Student: How can an antibody grip a surface where exposed glutamates lie right beside hydrophobic side chains? That is the problem posed by this DUF4333 domain-containing protein from Microbacteriaceae.

The target sequence is: MVGRTGRLLAAGVTAVASAAALAGCTVSASAERTVSPPRFEASVADALEQEVGQRPEVDCGTDDVELVEGNTVHCDIGAEGDTTVYDSTVEVRDVDGSRYSVRVEVAEQPKTP

The starting Fv is: VH: EVQLVESGGGLIQPGGSLRLSCSASEFASGITLLTWVRQAPGKGLEWVSIIAMFGVINYADSVKGRFSISRDDSRNTLYLQMNSLRAEDTAVYYCARLPFVIVDNRLVPKGAIWGQGTMVTVSS VL: QSALTQPPSASGSPGQSVTISCTGTRSDVEDFKYVSWYQQHPGKAPKLIISEVSKRPSGVPARFSGSKSGNRASLTVSGLQTEDEADYYCSSWVRRNRRLVFGTGTKVTVL

In silico complex, binder last:
Amino acid sequence: MVGRTGRLLAAGVTAVASAAALAGCTVSASAERTVSPPRFEASVADALEQEVGQRPEVDCGTDDVELVEGNTVHCDIGAEGDTTVYDSTVEVRDVDGSRYSVRVEVAEQPKTP
Amino acid sequence: EVQLVESGGGLIQPGGSLRLSCSASEFASGITLLTWVRQAPGKGLEWVSIIAMFGVINYADSVKGRFSISRDDSRNTLYLQMNSLRAEDTAVYYCARLPFVIVDNRLVPKGAIWGQGTMVTVSS
Amino acid sequence: QSALTQPPSASGSPGQSVTISCTGTRSDVEDFKYVSWYQQHPGKAPKLIISEVSKRPSGVPARFSGSKSGNRASLTVSGLQTEDEADYYCSSWVRRNRRLVFGTGTKVTVL
């Protein structure tokens, strides 16, 4: 039995990519339960654009987002070429494997300059 | 607390123009939905126009091409320019500020701040 | 033109419950997934009392509750009080053309 396996090590995972599999046993990290910042930002931008008709710039930081029901991420929302930035609270919802939806709540006041 | 005050209503003949203003009591956020909603005497609420995040604008079919929504953030004021007015435009006009969430790719108001309304009467 | 239909009136005695329906067409189920409710007293501006189908904004009494099944949303006012006599409007954002839509309105009378 050959498993396609990734090996993940605790602290060494930060930059380590190599893995070996033992026959009949696979240790799987929860990598499929995260989404990269650019992809998460695209989900938020898509959601806003579809409803308000113009695509915002979205910055959700540099950390991968865990795809866990109810997980909350703060993202900055703005327009290209505009220095005004708004906070948003983005909640991960309807998680089904790598598929998910977002609930986006944009702050009413801009972040202070 | 933000307060909204409409002004500019009055009596006007058909074919005339009016500009409604909606002043906020403090500097308004540029990100929220700002909308005009009207109510003809004895009738229900009818959405008129919205200016969305980043200035994206939409209108009800009944007013498209005749009405123009705009905002001036330096004056904390939302405007509705109404041209080619008709008798059926007679209504109380409300401005409203709608904080919202996006959920399941749908815009959902989570609050509403309404002005008191200004009456527009279009009559000969 | 409204795509959300409400009964024109509803009534109840103090302490009773009144339920108001808000019905979209069958083709509108996706357009009307999330419904809000507004209360309007005579001569006053509307007030949001339910958002996101069933959420109460701060300051709205717990006797107001909302629910939805299919293309029908419902507002229930339990423990009816004299001050609840008002017009009630459902509302939704129509995703496909980016419009806010209000229901036809329901006048609630407290007997």

Tutor: Burying nonpolar surface generally helps, while burying an unpaired charge costs energy. All structures and outcomes here are computed predictions, not measurements. Numbering is sequential along each chain; binder residues carry VH or VL, and unprefixed residues are the target's. Each design is built on and compared with the working design, the best so far.

Student: What does VH I31L + VL R95Y do?

Tutor: It ranks worse than the start. In CDR-H1, leucine meets target I77 instead of Y86 and V106. In CDR-L3, tyrosine gives up arginine's salt bridge to E51 and hydrogen bond to Q50. Either loss could matter.

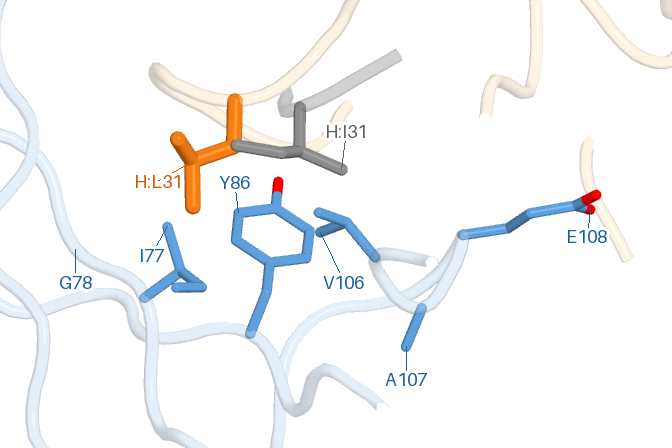
VH I31L near I77, Y86 and V106, with the old side chain gray, the new one orange and target residues blue. Throughout, dashed lines are the polar contacts of just the one model drawn; only those that persist from model to model count as bonds in the text.

Student: And VH V56N+P99K+I102L?

Tutor: This is predicted to bind more tightly and becomes the working design. In CDR-H3, lysine adds a salt bridge to E108. Leucine trades A47 and E51 for the nonpolar L48 and V104, keeping the backbone hydrogen bond to V104. The CDR-H2 asparagine retains V52 but loses G53. Charge pairing and hydrophobic fit may both contribute.

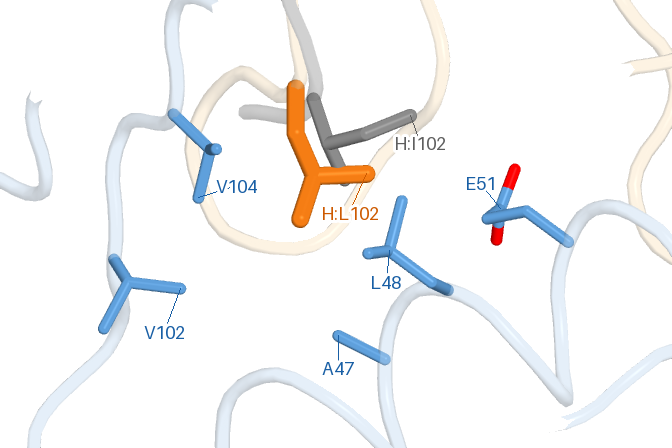
VH I102L among target A47, L48, E51 and V104.

Student: How about VH S29F+R106Y+L107I?

Tutor: It scores far below the working design. VH S29 rests against Y86 and hydrogen-bonds to the E108 backbone, whereas phenylalanine finds no lasting partner. The CDR-H3 swaps leave their own contacts with E51 much as they are, but VL W93 loses its hold there. The cause cannot be assigned to one swap.

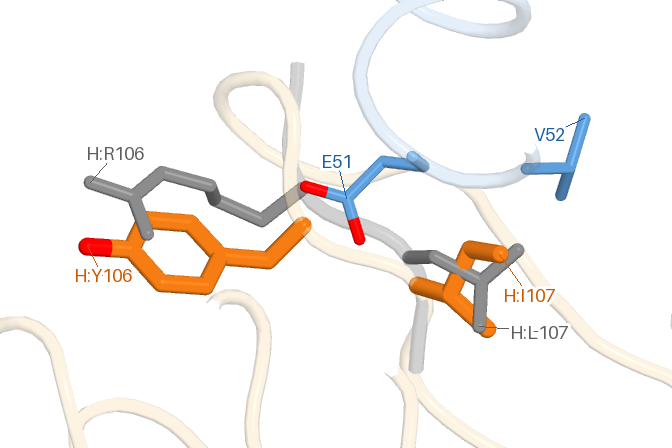
VH R106Y+L107I beside target E51 and V52.

Student: What happens with VH I31T+L33F?

Tutor: The modelled interface improves, and both CDR-H1 swaps carry forward. Threonine, branched like isoleucine but polar, stays against Y86 and V106 while adding a hydrogen bond to the A107 backbone. Phenylalanine reaches V52 on the target helix, where leucine makes no sustained contact. Both gains plausibly help.

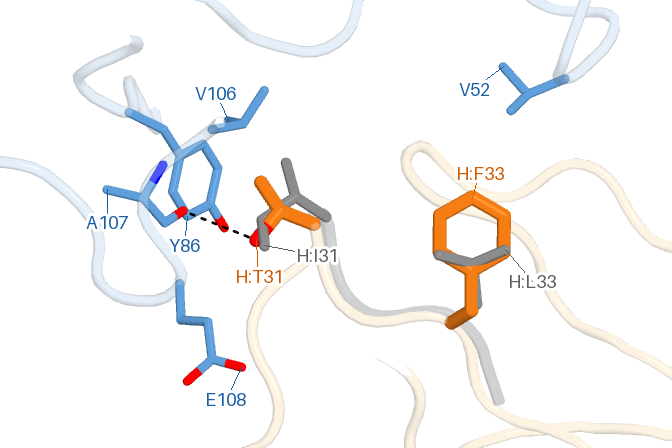
VH I31T+L33F with target V52, Y86, V106 and A107.

Student: What about VH A52S+N105Y?

Tutor: That ranks far worse. Tyrosine extends the contact with A47 to S101, V102 and the Y100 backbone, but serine only grazes V52, which alanine sits against. CDR-H1 also loses hydrogen bonds to A107 and E108. The losses apparently outweigh the added surface.

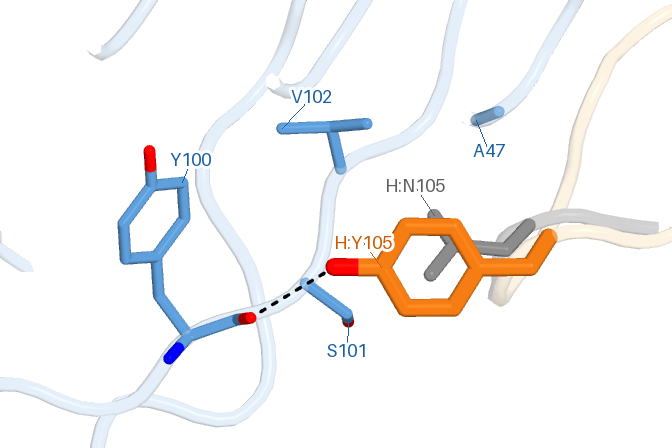
VH N105Y near target A47, Y100, S101 and V102.

Student: How does VH G55K+L102D fare?

Tutor: It is predicted to bind far more weakly. No reliable bound arrangement emerges, so its contacts are unknown. Aspartate would put a charge where leucine meets A47, L48 and V104, which is probably costly, though replacing the CDR-H2 glycine near Q54 could also disturb that loop.

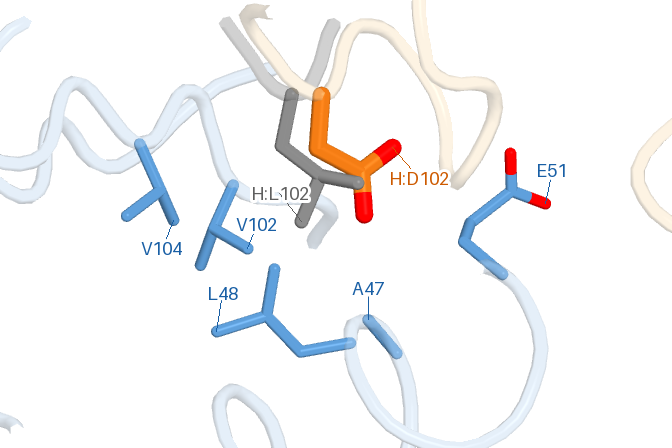
VH L102D, laid onto the earlier design's pose, near target A47, L48 and V104.

Student: And VH F33M+F54N?

Tutor: The modelled interface deteriorates sharply. Methionine lets go of V52. In CDR-H2, asparagine hydrogen-bonds to the V52 backbone but abandons the patch of P56, I77, G78 and A79 that the ring covers. A small amide seems a poor substitute for that broad face, though both rings go at once.

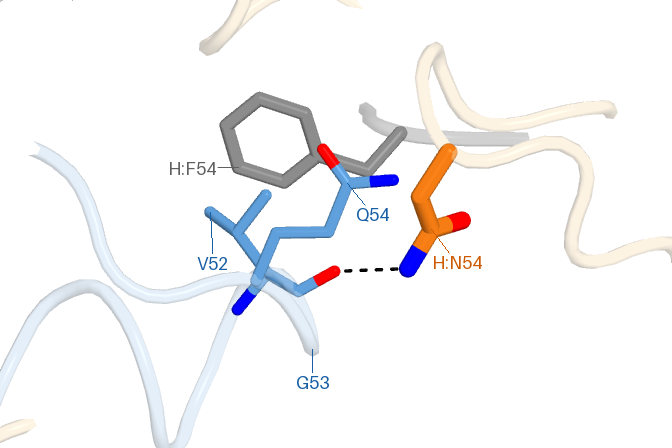
VH F54N near target V52, G53 and Q54, with the old binder laid onto the new pose.

Student: What comes of VH N56D+L102F+V103N?

Tutor: It ranks far worse. Aspartate loses the hydrogen bonds that VH N56 makes with V52 and Q54; its side chain lacks the amide's donor. Phenylalanine keeps leucine's partners and adds E51, and VH N103 still meets R103. However, VH F33 and VH A52 come off V52, suggesting a poorer fit around the helix.

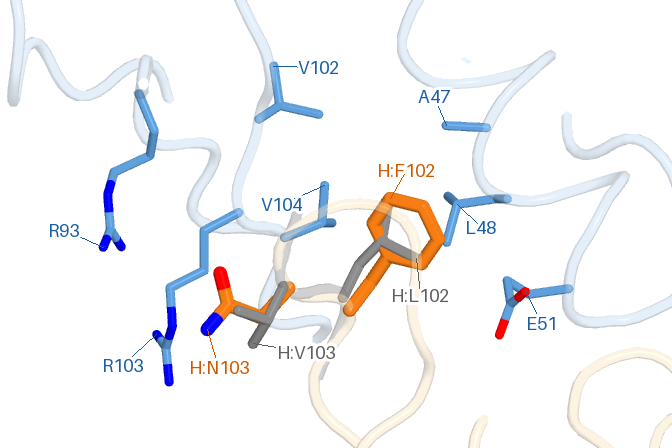
VH L102F+V103N with target L48, E51, R103 and V104.

Student: Where does VH L102Q+L107F land?

Tutor: It scores far below the working design. Glutamine keeps the backbone bond to V104 but no longer nestles against it, and brings a polar group among nonpolar ones. Phenylalanine stays on E51 without the backbone hydrogen bond made by VH L107. Contacts with V52 and P56 also slip, so the damage may be spread out.

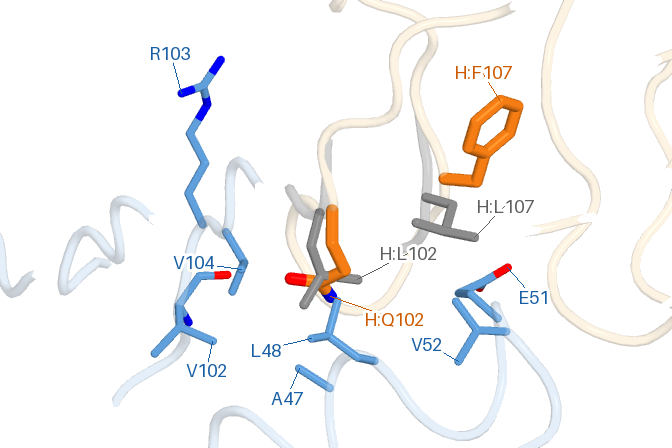
VH L102Q+L107F near target A47, L48, E51 and V104.

Student: How about VH F54L+L102V?

Tutor: This pair is predicted to bind much more weakly. VH L54 settles on V52 and Q54 instead of the patch around P56, while VH V102 touches A47 and E51 and loses packing with L48 and V104. Both remain hydrophobic, so reach and shape probably matter too.

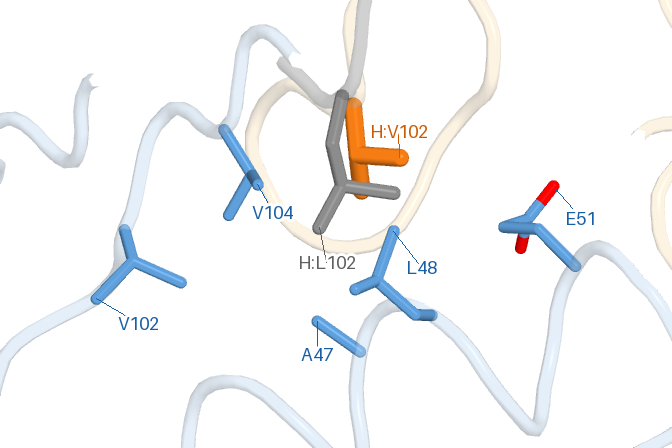
VH L102V among target A47, L48, E51 and V104.

Student: What does VH S29F+K99S do?

Tutor: It ranks about the same, and the working design stays. The ring only brushes E108, losing VH S29's contacts. The new serine gives up lysine's salt bridge, here to E105, but hydrogen-bonds to E108, and VH R97 gains a bridge to E108. These changes may offset one another.

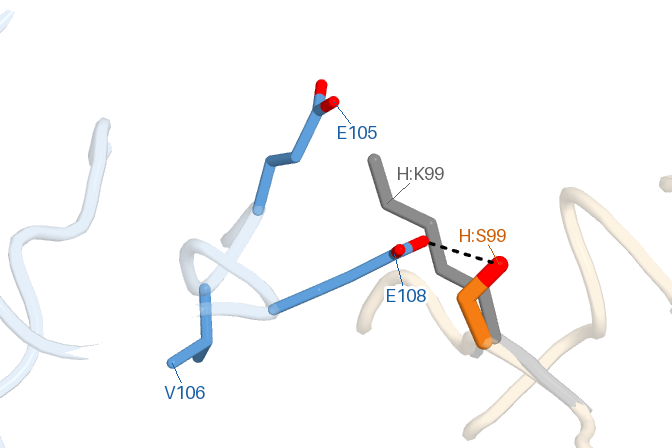
VH K99S beside target E105, V106 and E108.

Student: And VH M53L+L102F+D104L?

Tutor: The modelled interface deteriorates greatly. VH L53 gains firmer contact with V52, and VH L104 replaces a like-charge approach to D94 with packing, though the backbone bond to V102 goes. Phenylalanine exchanges A47 for E51. The ring may be too bulky, but the contacts do not clearly explain so large a drop.

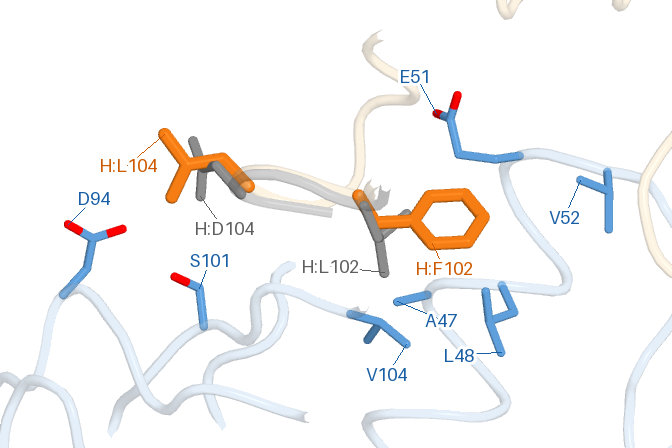
VH L102F+D104L with target L48, E51, D94, S101 and V104.

Student: What about VH D104Y + VL R95Q+R98F?

Tutor: It ranks far worse. Tyrosine gains contacts with target R93, D94 and S101. The new CDR-L3 residues still lie against the helix end, but lose the E51 salt bridge and hydrogen bonds to E49 and Q50. Arginine suits both an acid and exposed backbone carbonyls, so removing the pair may be costly.

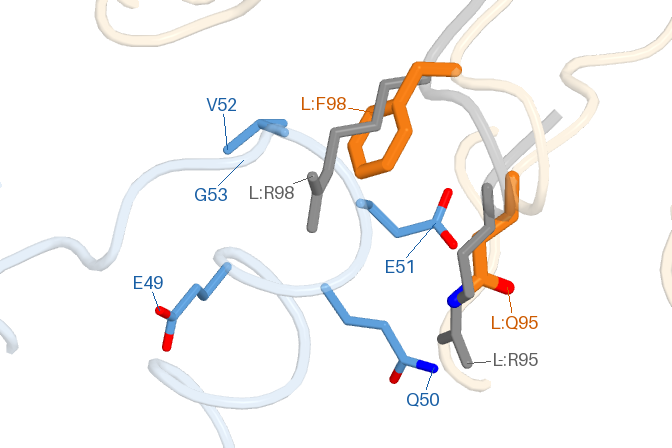
VL R95Q+R98F beside target E49, Q50, E51, V52 and G53.

Student: How does VH G55A+V101I + VL R95Q fare?

Tutor: It scores about level and is not kept. Alanine has no persistent partner, and isoleucine meets E105 as valine does. Glutamine replaces the E51 salt bridge with a hydrogen bond, suggesting that a neutral donor can serve here, at least with VL R98 present.

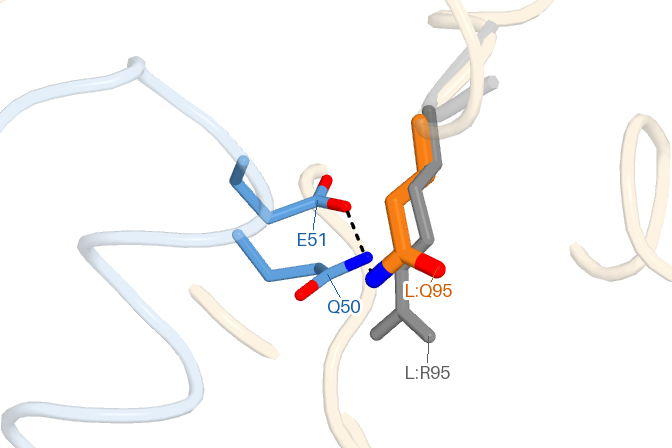
VL R95Q beside target Q50 and E51.

Student: What happens with VH A28T + VL E52Q?

Tutor: It ranks better and becomes the working design. Neither new residue touches the target consistently, and the CDR-L2 glutamine actually gives up a salt bridge to R103. Meanwhile VH S29 and VH T32 settle against E108, and VH R97 pairs with its charge. The benefit may be indirect, since the swapped residues' contacts do not explain it.

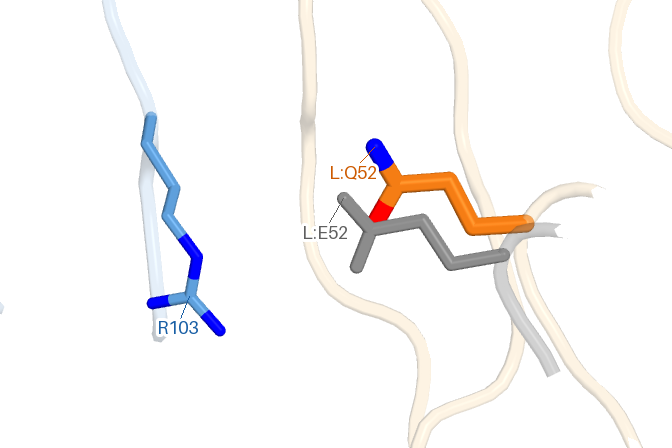
VL E52Q near target R103.

Student: And VH T32G+R106K?

Tutor: That is predicted to bind more weakly. Glycine removes threonine's contact with E108 and may loosen CDR-H1. Lysine, like arginine, only skims E51, so the glycine is the likelier cause, though it is not tested alone.

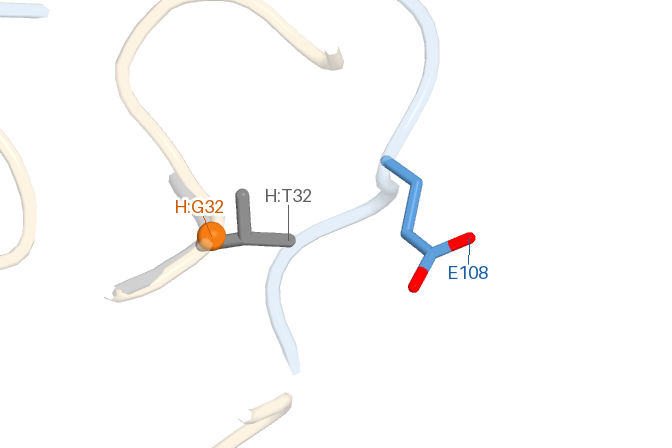
VH T32G beside target E108.

Student: What does VH S29F+T31S do?

Tutor: The modelled interface holds about steady, and the working design stays. Phenylalanine loses the hydrogen bond to E108. Serine loses V106 but keeps Y86 and the bond to A107, and adds a backbone bond with E108. New bonds from VH T28 to Q109 may also compensate.

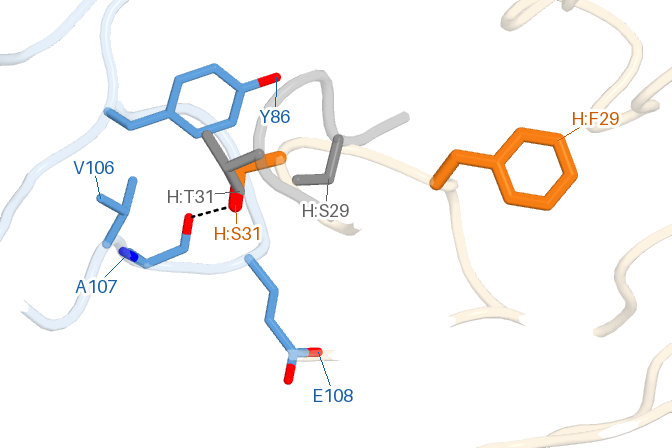
VH S29F+T31S with target Y86, V106, A107 and E108.

Student: Which design is best overall?

Tutor: The one carrying VH A28T+I31T+L33F+V56N+P99K+I102L + VL E52Q. It ranks far better than the start, and its interface is predicted with confidence.

Its sequence is: VH: EVQLVESGGGLIQPGGSLRLSCSASEFTSGTTFLTWVRQAPGKGLEWVSIIAMFGNINYADSVKGRFSISRDDSRNTLYLQMNSLRAEDTAVYYCARLKFVLVDNRLVPKGAIWGQGTMVTVSS VL: QSALTQPPSASGSPGQSVTISCTGTRSDVEDFKYVSWYQQHPGKAPKLIISQVSKRPSGVPARFSGSKSGNRASLTVSGLQTEDEADYYCSSWVRRNRRLVFGTGTKVTVL

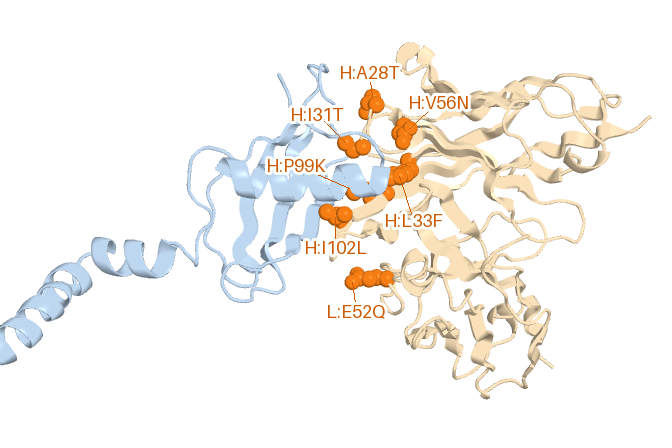
The whole final complex, with the target pale blue, the binder pale orange and side chains that differ from the start as orange spheres.

Student: So what does this target want from a binder?

Tutor: The predictions favor well-fitted hydrophobic contacts bordered by polar partners, though grouped swaps make each position's role an inference. They favor leucine at VH 102 against L48 and V104, with its backbone bonded to that strand, and phenylalanine at VH 54 over P56 and I77 to A79. Target V52 is covered by the aromatic VH F33 and the small VH A52.

Around these, they favor hydrogen bonds to the target backbone from VH T31 and VH N56, and positive charges at VH 97, VH 99 and VH 110 facing E105 and E108. Near Q50 and E51, they favor donors such as VL W93, VL R95 and VL R98, with glutamine apparently tolerated at VL 95.

They disfavor designs that put a charged, polar, smaller or aromatic residue at VH 102, remove the VH 54 ring, strip the side chain from VH 32, or replace VL R95 and VL R98 together.